# Redesigning a nanobody against a Paracoccus lysozyme inhibitor domain protein

The binder, a nanobody, covers several beta strands and adjoining loops on a C-type lysozyme inhibitor domain-containing protein from Paracoccus. This surface mixes acidic, amide and hydrophobic side chains.

Target sequence: MKLHILPAALFPVLLLTACQAPPTSPRPTGQLPFMGSWDCGATTMTFTPDSYQPSVDAQPMTIRSFSTQNRVTTMTLDDGAVIEVQSQNDNQINWMSQSTGDSFVCTRIAG

Starting binder: QLQLVESGGGLVQAGGSLRLSCTASGSSDVMGWFRQGPGKEREFVAVIFVGNGSTYYVDSVKGRFTISRDNAKNTLYLQMNSLKSEDTAVYYCAAKTREQFSFRYWGKGTRVTVSS

A model of the two together, with the target as the first chain:
């Protein structure tokens, strides 16, 4: 019997089994148009392939999943919050909290 | 100080349509509609980004409601079609600048009642 298990974590087999880890492969860096740092006016936000920092003083939050449809990427964060990002062009995104309607227009910080 | 005045609320039968208006006394970067139903928390309905025209909607109104803006009249609209009893609420116009974390300017609201 085998295998099932795990992840880049390199767990040597484990046993338990049925619970799937949803994101099993790392997302390619640089393929999402909203990666990097953004001036959103009231705050500066930073996205990496697996984390979201909502301000320069905040700790990054883990992005648990992505879903992209119709040029909108929906992200579920580790606290359960859901945000949506739409790239308008290489240097502008709209940011939106799905549950509260909090909204920012953001411009890329060159870096 | 940005002032927002809503109008257009009223009583309408389920399946009907209604158009809300909100006249703003000045400029903002994001405008939106929120609503508060009886015994409920205020919830987001729709947002428009003034500079690029992009819009977002809560899932329960997608395909039925349309947010739009007339720049010349500085007026925000919400066209509500296929109304359901669940849409009964006080509807608020809201606005913010880019430098504000949250919507800081709010109208006093206009009441929409959907009867079946």
């Amino acid at each position: 019997m085998k295998l099932h298990i795990l992840p880049a974590a390199l767990f040597p087999v484990l046993l338990l089994t049925a619970c799937q880890a949803p994101p099993t492969s790392p997302r390619p860096t640089g393929q999402l148009p909203f990666m990097g740092s953004w001036d959103c006016g009231a705050t500066t936000m930073t996205f990496t392939p697996d984390s979201y920092q909502p301000s320069v003083d905040a700790q990054p939050m883990t992005i648990r999943s992505f879903s992209t449809q119709n040029r909108v990427t929906t992200m579920t964060l580790d606290d359960g919050a859901v945000i949506e990002v739409q790239s308008q062009n290489d240097n502008q995104i709209n940011w939106m909290s799905q549950s509260t309607g909090d909204s920012f227009v953001c411009t890329r910080i060159a870096g | 100080q940005l002032q927002l005045v809503e109008s257009g609320g009223g009583l309408v039968q389920a399946g009907g349509s209604l158009r809300l208006s909100c006249t703003a006394s000045g400029s903002s970067d994001v405008m939106g509609w929120f609503r508060q139903g009886p015994g409920k928390e205020r919830e987001f309905v729709a947002v428009i980004f003034v500079g690029n025209g992009s819009t977002y909607y809560v899932d329960s109104v997608k395909g039925r409601f349309t947010i739009s803006r007339d720049n010349a009249k500085n007026t925000l609209y919400l066209q509500m079609n296929s109304l359901k009893s669940e849409d009964t609420a006080v509807y608020y116009c809201a606005a913010k600048t880019r430098e504000q974390f949250s919507f800081r300017y709010w109208g006093k609201g206009t009441r929409v009642t959907v009867s079946s």

Numbering runs sequentially along each chain, without an antibody scheme. All structures and binding effects are computed, and none has been tested experimentally.

1. Problem: Binder Phe49 rests on target Asn94, Ser103, Phe104 and Val105, and binder Ser54 hydrogen-bonds to target Gln88 and Asn94. Does Phe49Ala/Ser54Trp bind worse than the starting design?

Solution: No, it is predicted to bind better and is carried forward. Ala49 only grazes the surface, but Trp54 hydrogen-bonds to target Gln86 and covers target Asn94, Met96 and Ser103. Its broad ring may repay the lost packing.

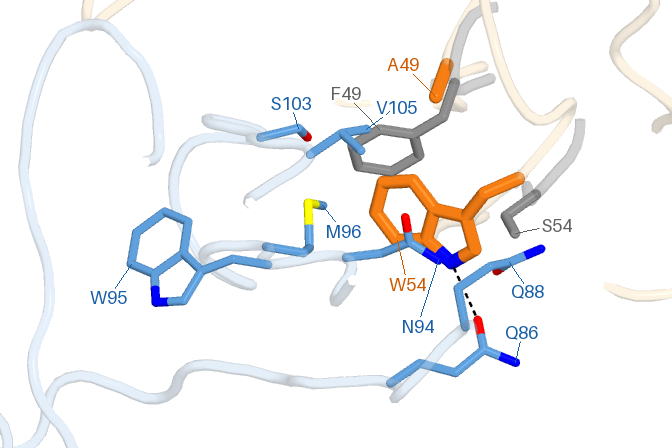
Phe49Ala/Ser54Trp, with old side chains gray, new ones orange and target residues, including Gln86, Asn94 and Met96, blue. Each close-up shows one of several predicted models, with close polar atoms joined by dashes; only those that persist from model to model count as bonds in the text.

2. Problem: Binder Tyr56 contacts target Glu84 and Met96, while binder Arg98 salt-bridges target Asp39 and lies along target Cys40, Gly41 and Ala42. How does Tyr56Met/Arg98Phe affect binding?

Solution: Predicted strength decreases. Met56 keeps the packing but loses a hydrogen bond to target Glu84, and Phe98 leans on target Phe104 and Val105. Hydrophobic contact apparently cannot make up for the lost polar bonds.

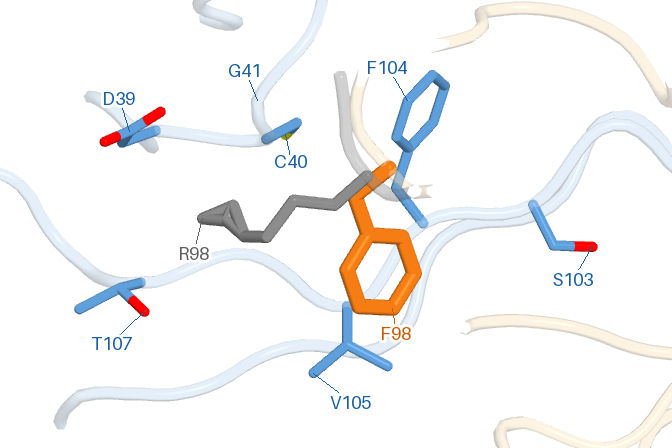
Arg98Phe near target Asp39, Phe104 and Val105.

3. Problem: Binder Trp54 covers target Asn94 and Met96, and binder Arg98 pairs with target Asp39. Is Trp54Ser/Arg98Pro worth synthesizing for tighter binding?

Solution: No, it is expected to bind far worse. No reliable pose emerges, possibly because a large ring and a salt bridge disappear together.

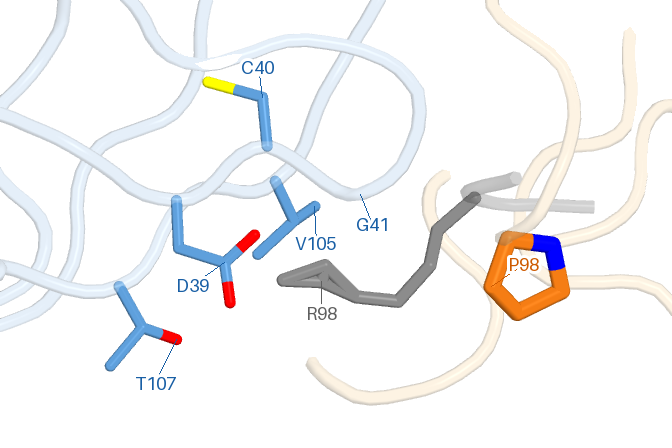
Arg98Pro overlaid on the earlier pose, near target Asp39 and Gly41.

4. Problem: Binder Asn52 hydrogen-bonds to target Gln92 and Asn94, and binder Arg98 holds target Asp39. Would ordering Asn52Ser/Arg98Asn give a better binder?

Solution: No, a far worse one is predicted. Ser52 touches target Gln88 and Asn98 bonds to the backbone of target Val105, but both seem too short to reach the former partners.

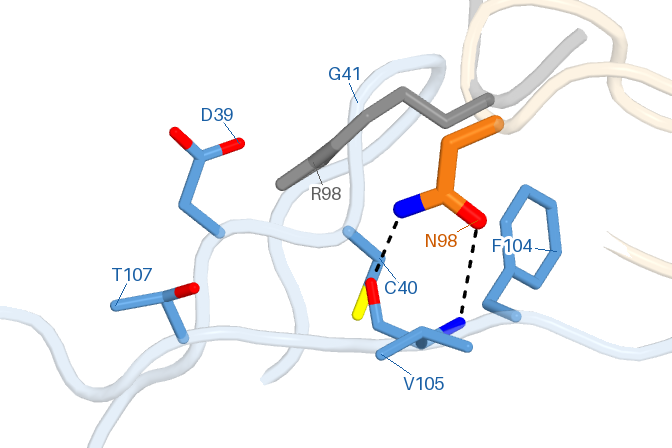
Arg98Asn near target Asp39 and Val105.

5. Problem: Binder Trp54 bonds to target Gln86, and binder Phe101 sits against target Thr43 and Phe104. Would Trp54Ser/Phe101Gln be a step backward?

Solution: Yes, modelled binding worsens greatly, and the binder cannot be placed with confidence. With Phe49 already gone, removing these rings may leave it too little packing surface.

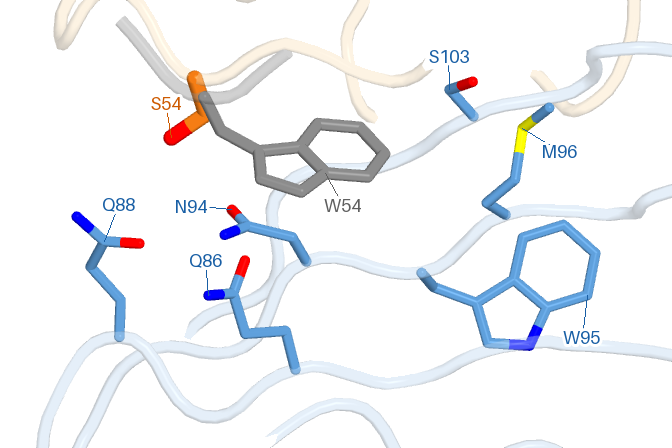
Trp54Ser overlaid on the earlier pose, near target Gln86, Asn94 and Met96.

6. Problem: Binder Val30 grazes target Ser103, whose backbone accepts a hydrogen bond from binder Lys96. Is Val30Asn/Lys96Arg worse than the best design so far?

Solution: Yes, it is predicted to be far worse. Both new residues bond to target Ser103, but binder Asn52 loses its bond to target Asn94, and binder Trp54 its bond to target Gln86 and packing against Met96. The local gains may come at the cost of the wider fit.

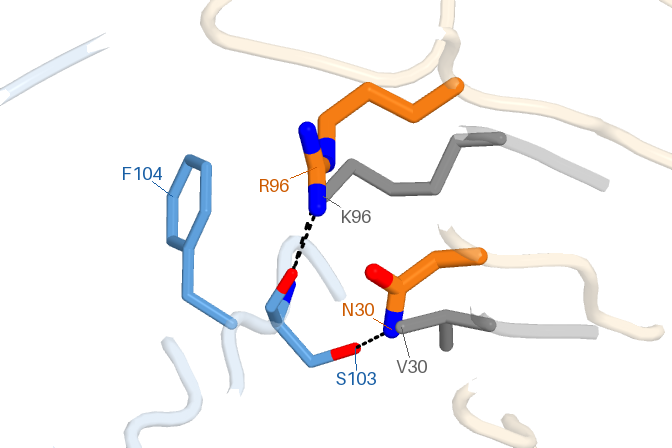
Val30Asn/Lys96Arg beside target Ser103 and Phe104.

7. Problem: Binder Tyr56 bonds to target Glu84, and binder Arg98 grips both side chain and backbone of target Asp39. What does Tyr56Leu/Arg98Lys do to binding?

Solution: Computed strength falls sharply, leaving no trustworthy pose. Lysine keeps the charge, so arginine's forked tip, tyrosine's hydroxyl, or both may matter.

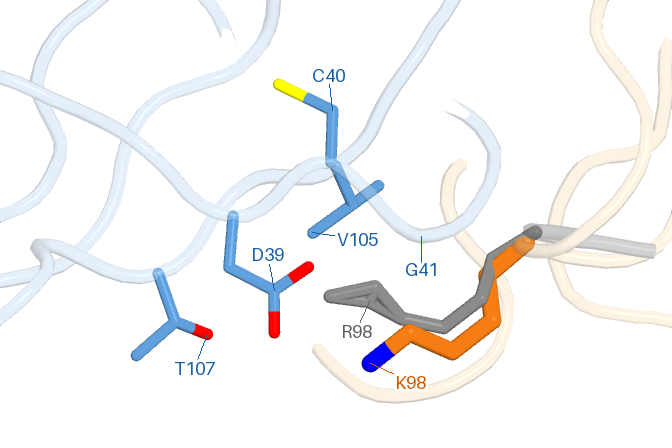
Arg98Lys near target Asp39, Cys40 and Gly41.

8. Problem: Binder Phe101 touches target Thr43 and Phe104, while binder Phe103 skims target Gly101 and Asp102. Is Phe101Thr/Phe103Tyr worth making?

Solution: Likely yes: predicted binding improves, and both replacements are kept. Thr101 makes little contact, but Tyr103 hydrogen-bonds to the backbone of target Gly101. The added hydroxyl plausibly helps, though its effect is not isolated.

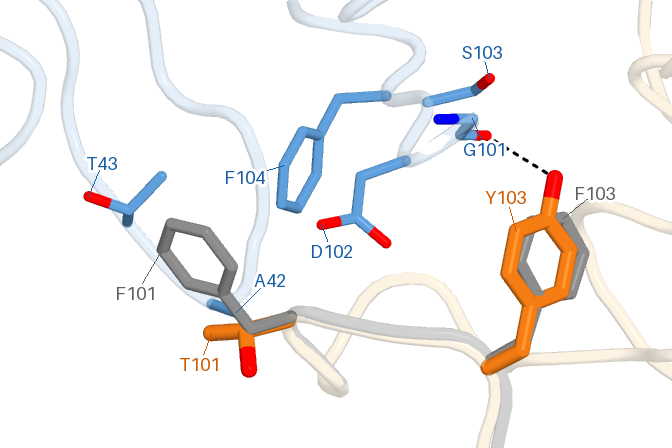
Phe101Thr/Phe103Tyr near target Thr43, Gly101 and Phe104.

9. Problem: Binder Asn52 bonds to target Gln92 and Asn94, and binder Glu99 rests on target Gly41. Would ordering Asn52Asp/Glu99Asp give a better binder?

Solution: No, a much weaker one is expected. Asp52 bonds to target Gln92 but no longer to Asn94, perhaps because it lacks asparagine's hydrogen-bond donor. The shorter Asp99 hardly reaches the target.

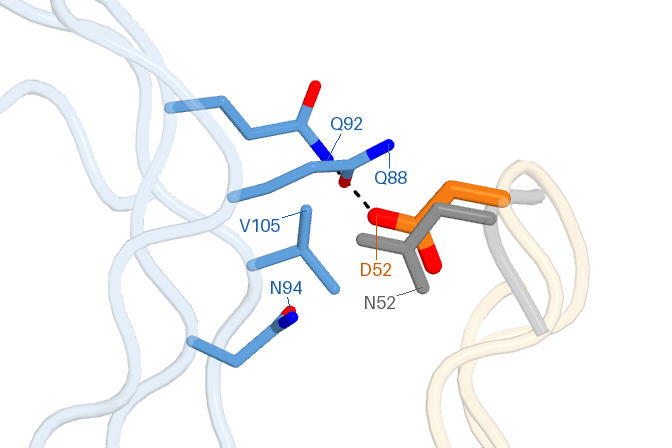
Asn52Asp among target Gln88, Gln92 and Asn94.

10. Problem: Binder Gln100 and Thr101 both brush target Ala42 and Phe104. Would Gln100Glu/Thr101Gln be a step backward?

Solution: No, the prediction is more like standing still, and neither replacement is kept. Gln101 settles against target Ala42 and binder Ser102 bonds to target Asp102, apparently with little net benefit.

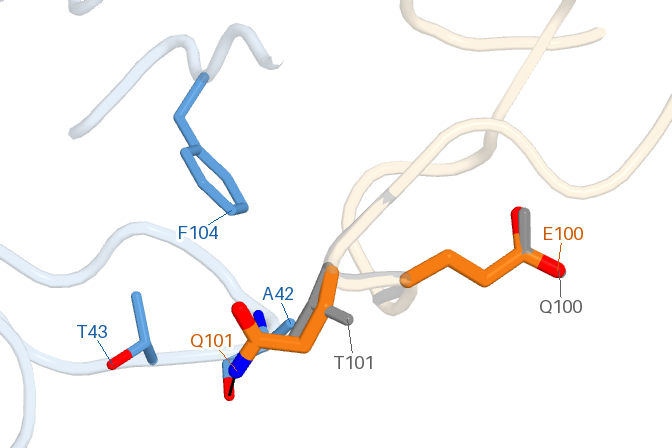
Gln100Glu/Thr101Gln near target Ala42, Thr43 and Phe104.

11. Problem: Binder Tyr56 bonds to target Glu84 and Gln98 and lies on Met96, while binder Gln100 grazes target Ala42 and Phe104. Is Tyr56Arg/Gln100Asp worse than the best design so far?

Solution: No, it is predicted to bind better and is carried forward. Arg56 salt-bridges target Glu84 and lies against target Val72 and Met96, while Asp100 stays peripheral. The new charge pair is a likely, though not isolated, cause.

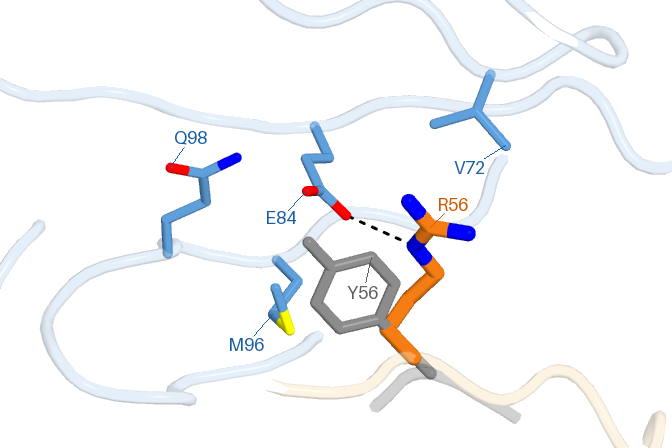
Tyr56Arg beside target Val72, Glu84 and Met96.

12. Problem: Binder Val30 touches target Ser103, and binder Ser102 bonds to target Asp102. What is the impact of Val30Tyr/Ser102Trp?

Solution: Modelled binding weakens. Tyr30 reaches target Phe104 and Val105, and Trp102 trades the hydrogen bond for packing against target Thr100 and Asp102. Binder Asn52, Arg56 and Arg98 each lose some packing, suggesting that the added bulk shifts the fit.

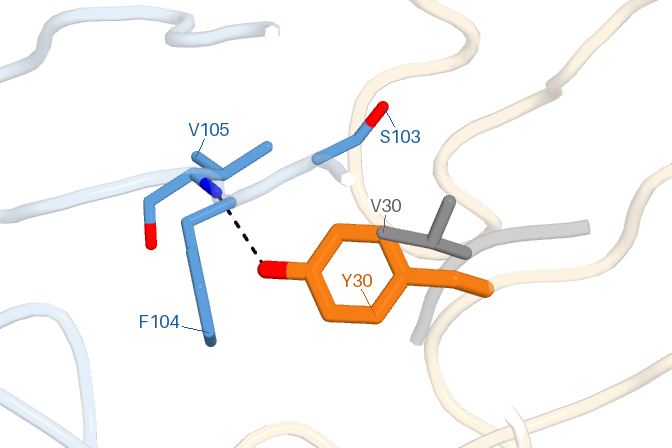
Val30Tyr beside target Ser103, Phe104 and Val105.

13. Problem: Binder Arg56 pairs with target Glu84, and binder Asp100 skims target Ala42 and Phe104. Is Arg56Thr/Asp100Val worth synthesizing?

Solution: No, it is expected to bind worse. Val100 stays peripheral, and Thr56 offers target Glu84 a hydrogen bond but no charge. Binder Arg98 also loses its salt bridge, so weaker charge pairing is a plausible reason.

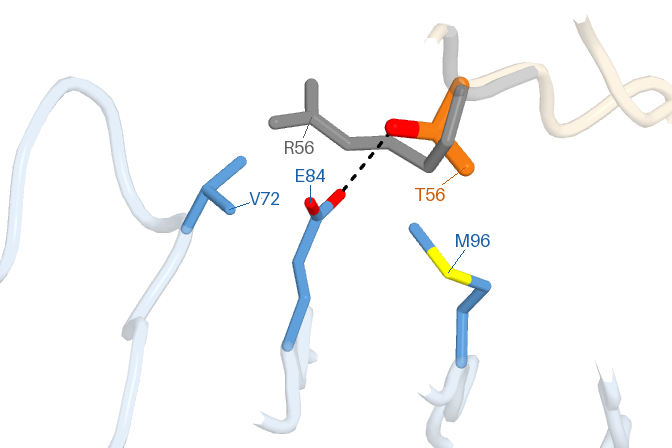
Arg56Thr beside target Val72, Glu84 and Met96.

14. Problem: Binder Val30 meets target Ser103, and binder Tyr103 bonds to target Gly101. Would ordering Val30Tyr/Tyr103Gln improve on the best design so far?

Solution: No, a far worse binder is predicted. Tyr30 bonds to the backbone of target Val105, but Gln103 finds no lasting contact, and binder Ser102 loses its bond to target Asp102. Releasing this patch probably outweighs the gains.

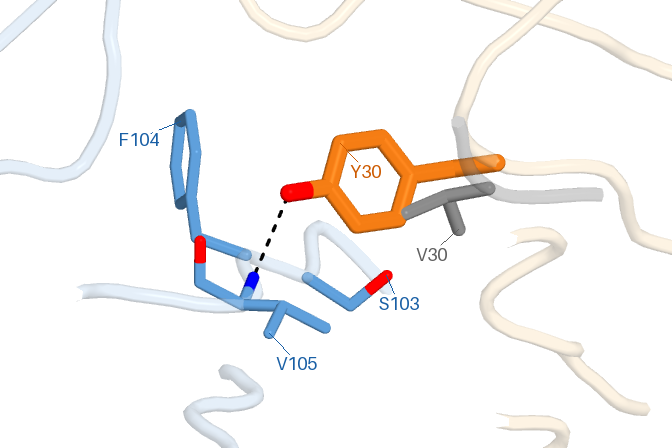
Val30Tyr near target Ser103, Phe104 and Val105.

15. Problem: Binder Trp54 spans target Gln86, Asn94, Trp95 and Met96, and binder Arg98 bonds to target Asp39, Ala42 and Val105. Would Trp54Arg/Arg98Val be a step backward?

Solution: Yes, computed binding worsens greatly. The pose changes, with Arg54 bonding to target Ser103 and Val98 against target Thr43 and Phe104. One or both old side chains presumably set the binder's orientation.

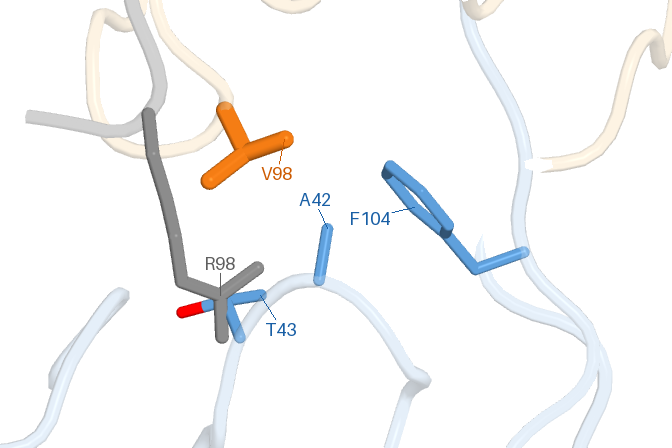
Arg98Val near target Ala42, Thr43 and Phe104, with the old binder overlaid on the new pose.

16. Problem: Binder Asp29 grazes target Val105, and binder Tyr103 holds target Gly101. Does Asp29Leu/Tyr103Val bind worse than the best design so far?

Solution: Yes, the prediction is far worse. Leu29 remains marginal, while Val103 bonds through its backbone to target Asp102. Losing the tyrosine's contacts and the hydrogen bond from binder Ser102 may explain the drop.

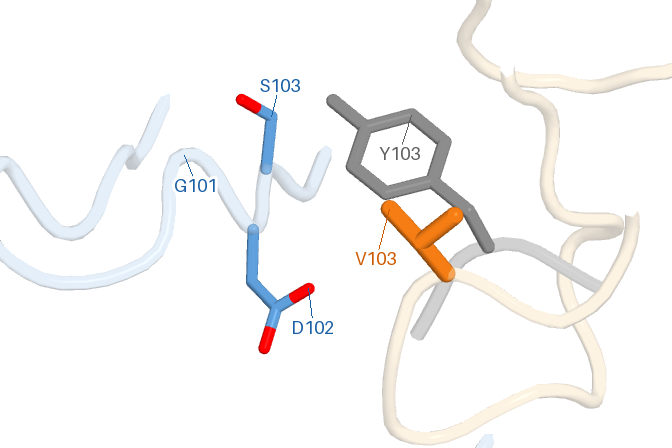
Tyr103Val near target Gly101, Asp102 and Ser103.

The best design overall comes from trial 11 and carries Phe49Ala/Ser54Trp/Tyr56Arg/Gln100Asp/Phe101Thr/Phe103Tyr. It is predicted to bind far better than the start, with a confidently modelled interface.

Final binder: QLQLVESGGGLVQAGGSLRLSCTASGSSDVMGWFRQGPGKEREFVAVIAVGNGWTRYVDSVKGRFTISRDNAKNTLYLQMNSLKSEDTAVYYCAAKTREDTSYRYWGKGTRVTVSS

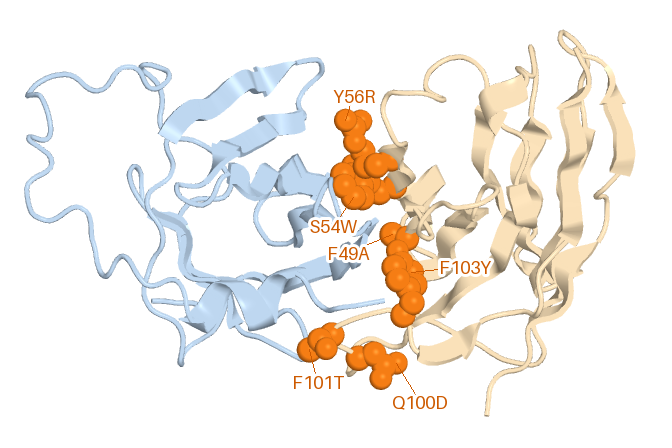
The final complex, with the target pale blue, the binder pale orange and the changed side chains as orange spheres.

Because replacements come in pairs, each position's role is an inference. The predictions favor binder arginines at 56 and 98, facing target Glu84 and Asp39, and tryptophan at 54 across the strands bearing target Gln86 and Met96. They also favor well-placed hydrogen bonds: binder Asn52 to target Gln92 and Asn94, binder Lys96 and Tyr103 to the target backbone, and binder Ser102 to target Asp102.

Binder positions 100 and 101 appear more tolerant. The predictions argue against replacing Arg98, even with lysine, removing the ring at 54 or 103, putting an acid at 52, or enlarging 30 and 102, where new contacts come with losses elsewhere.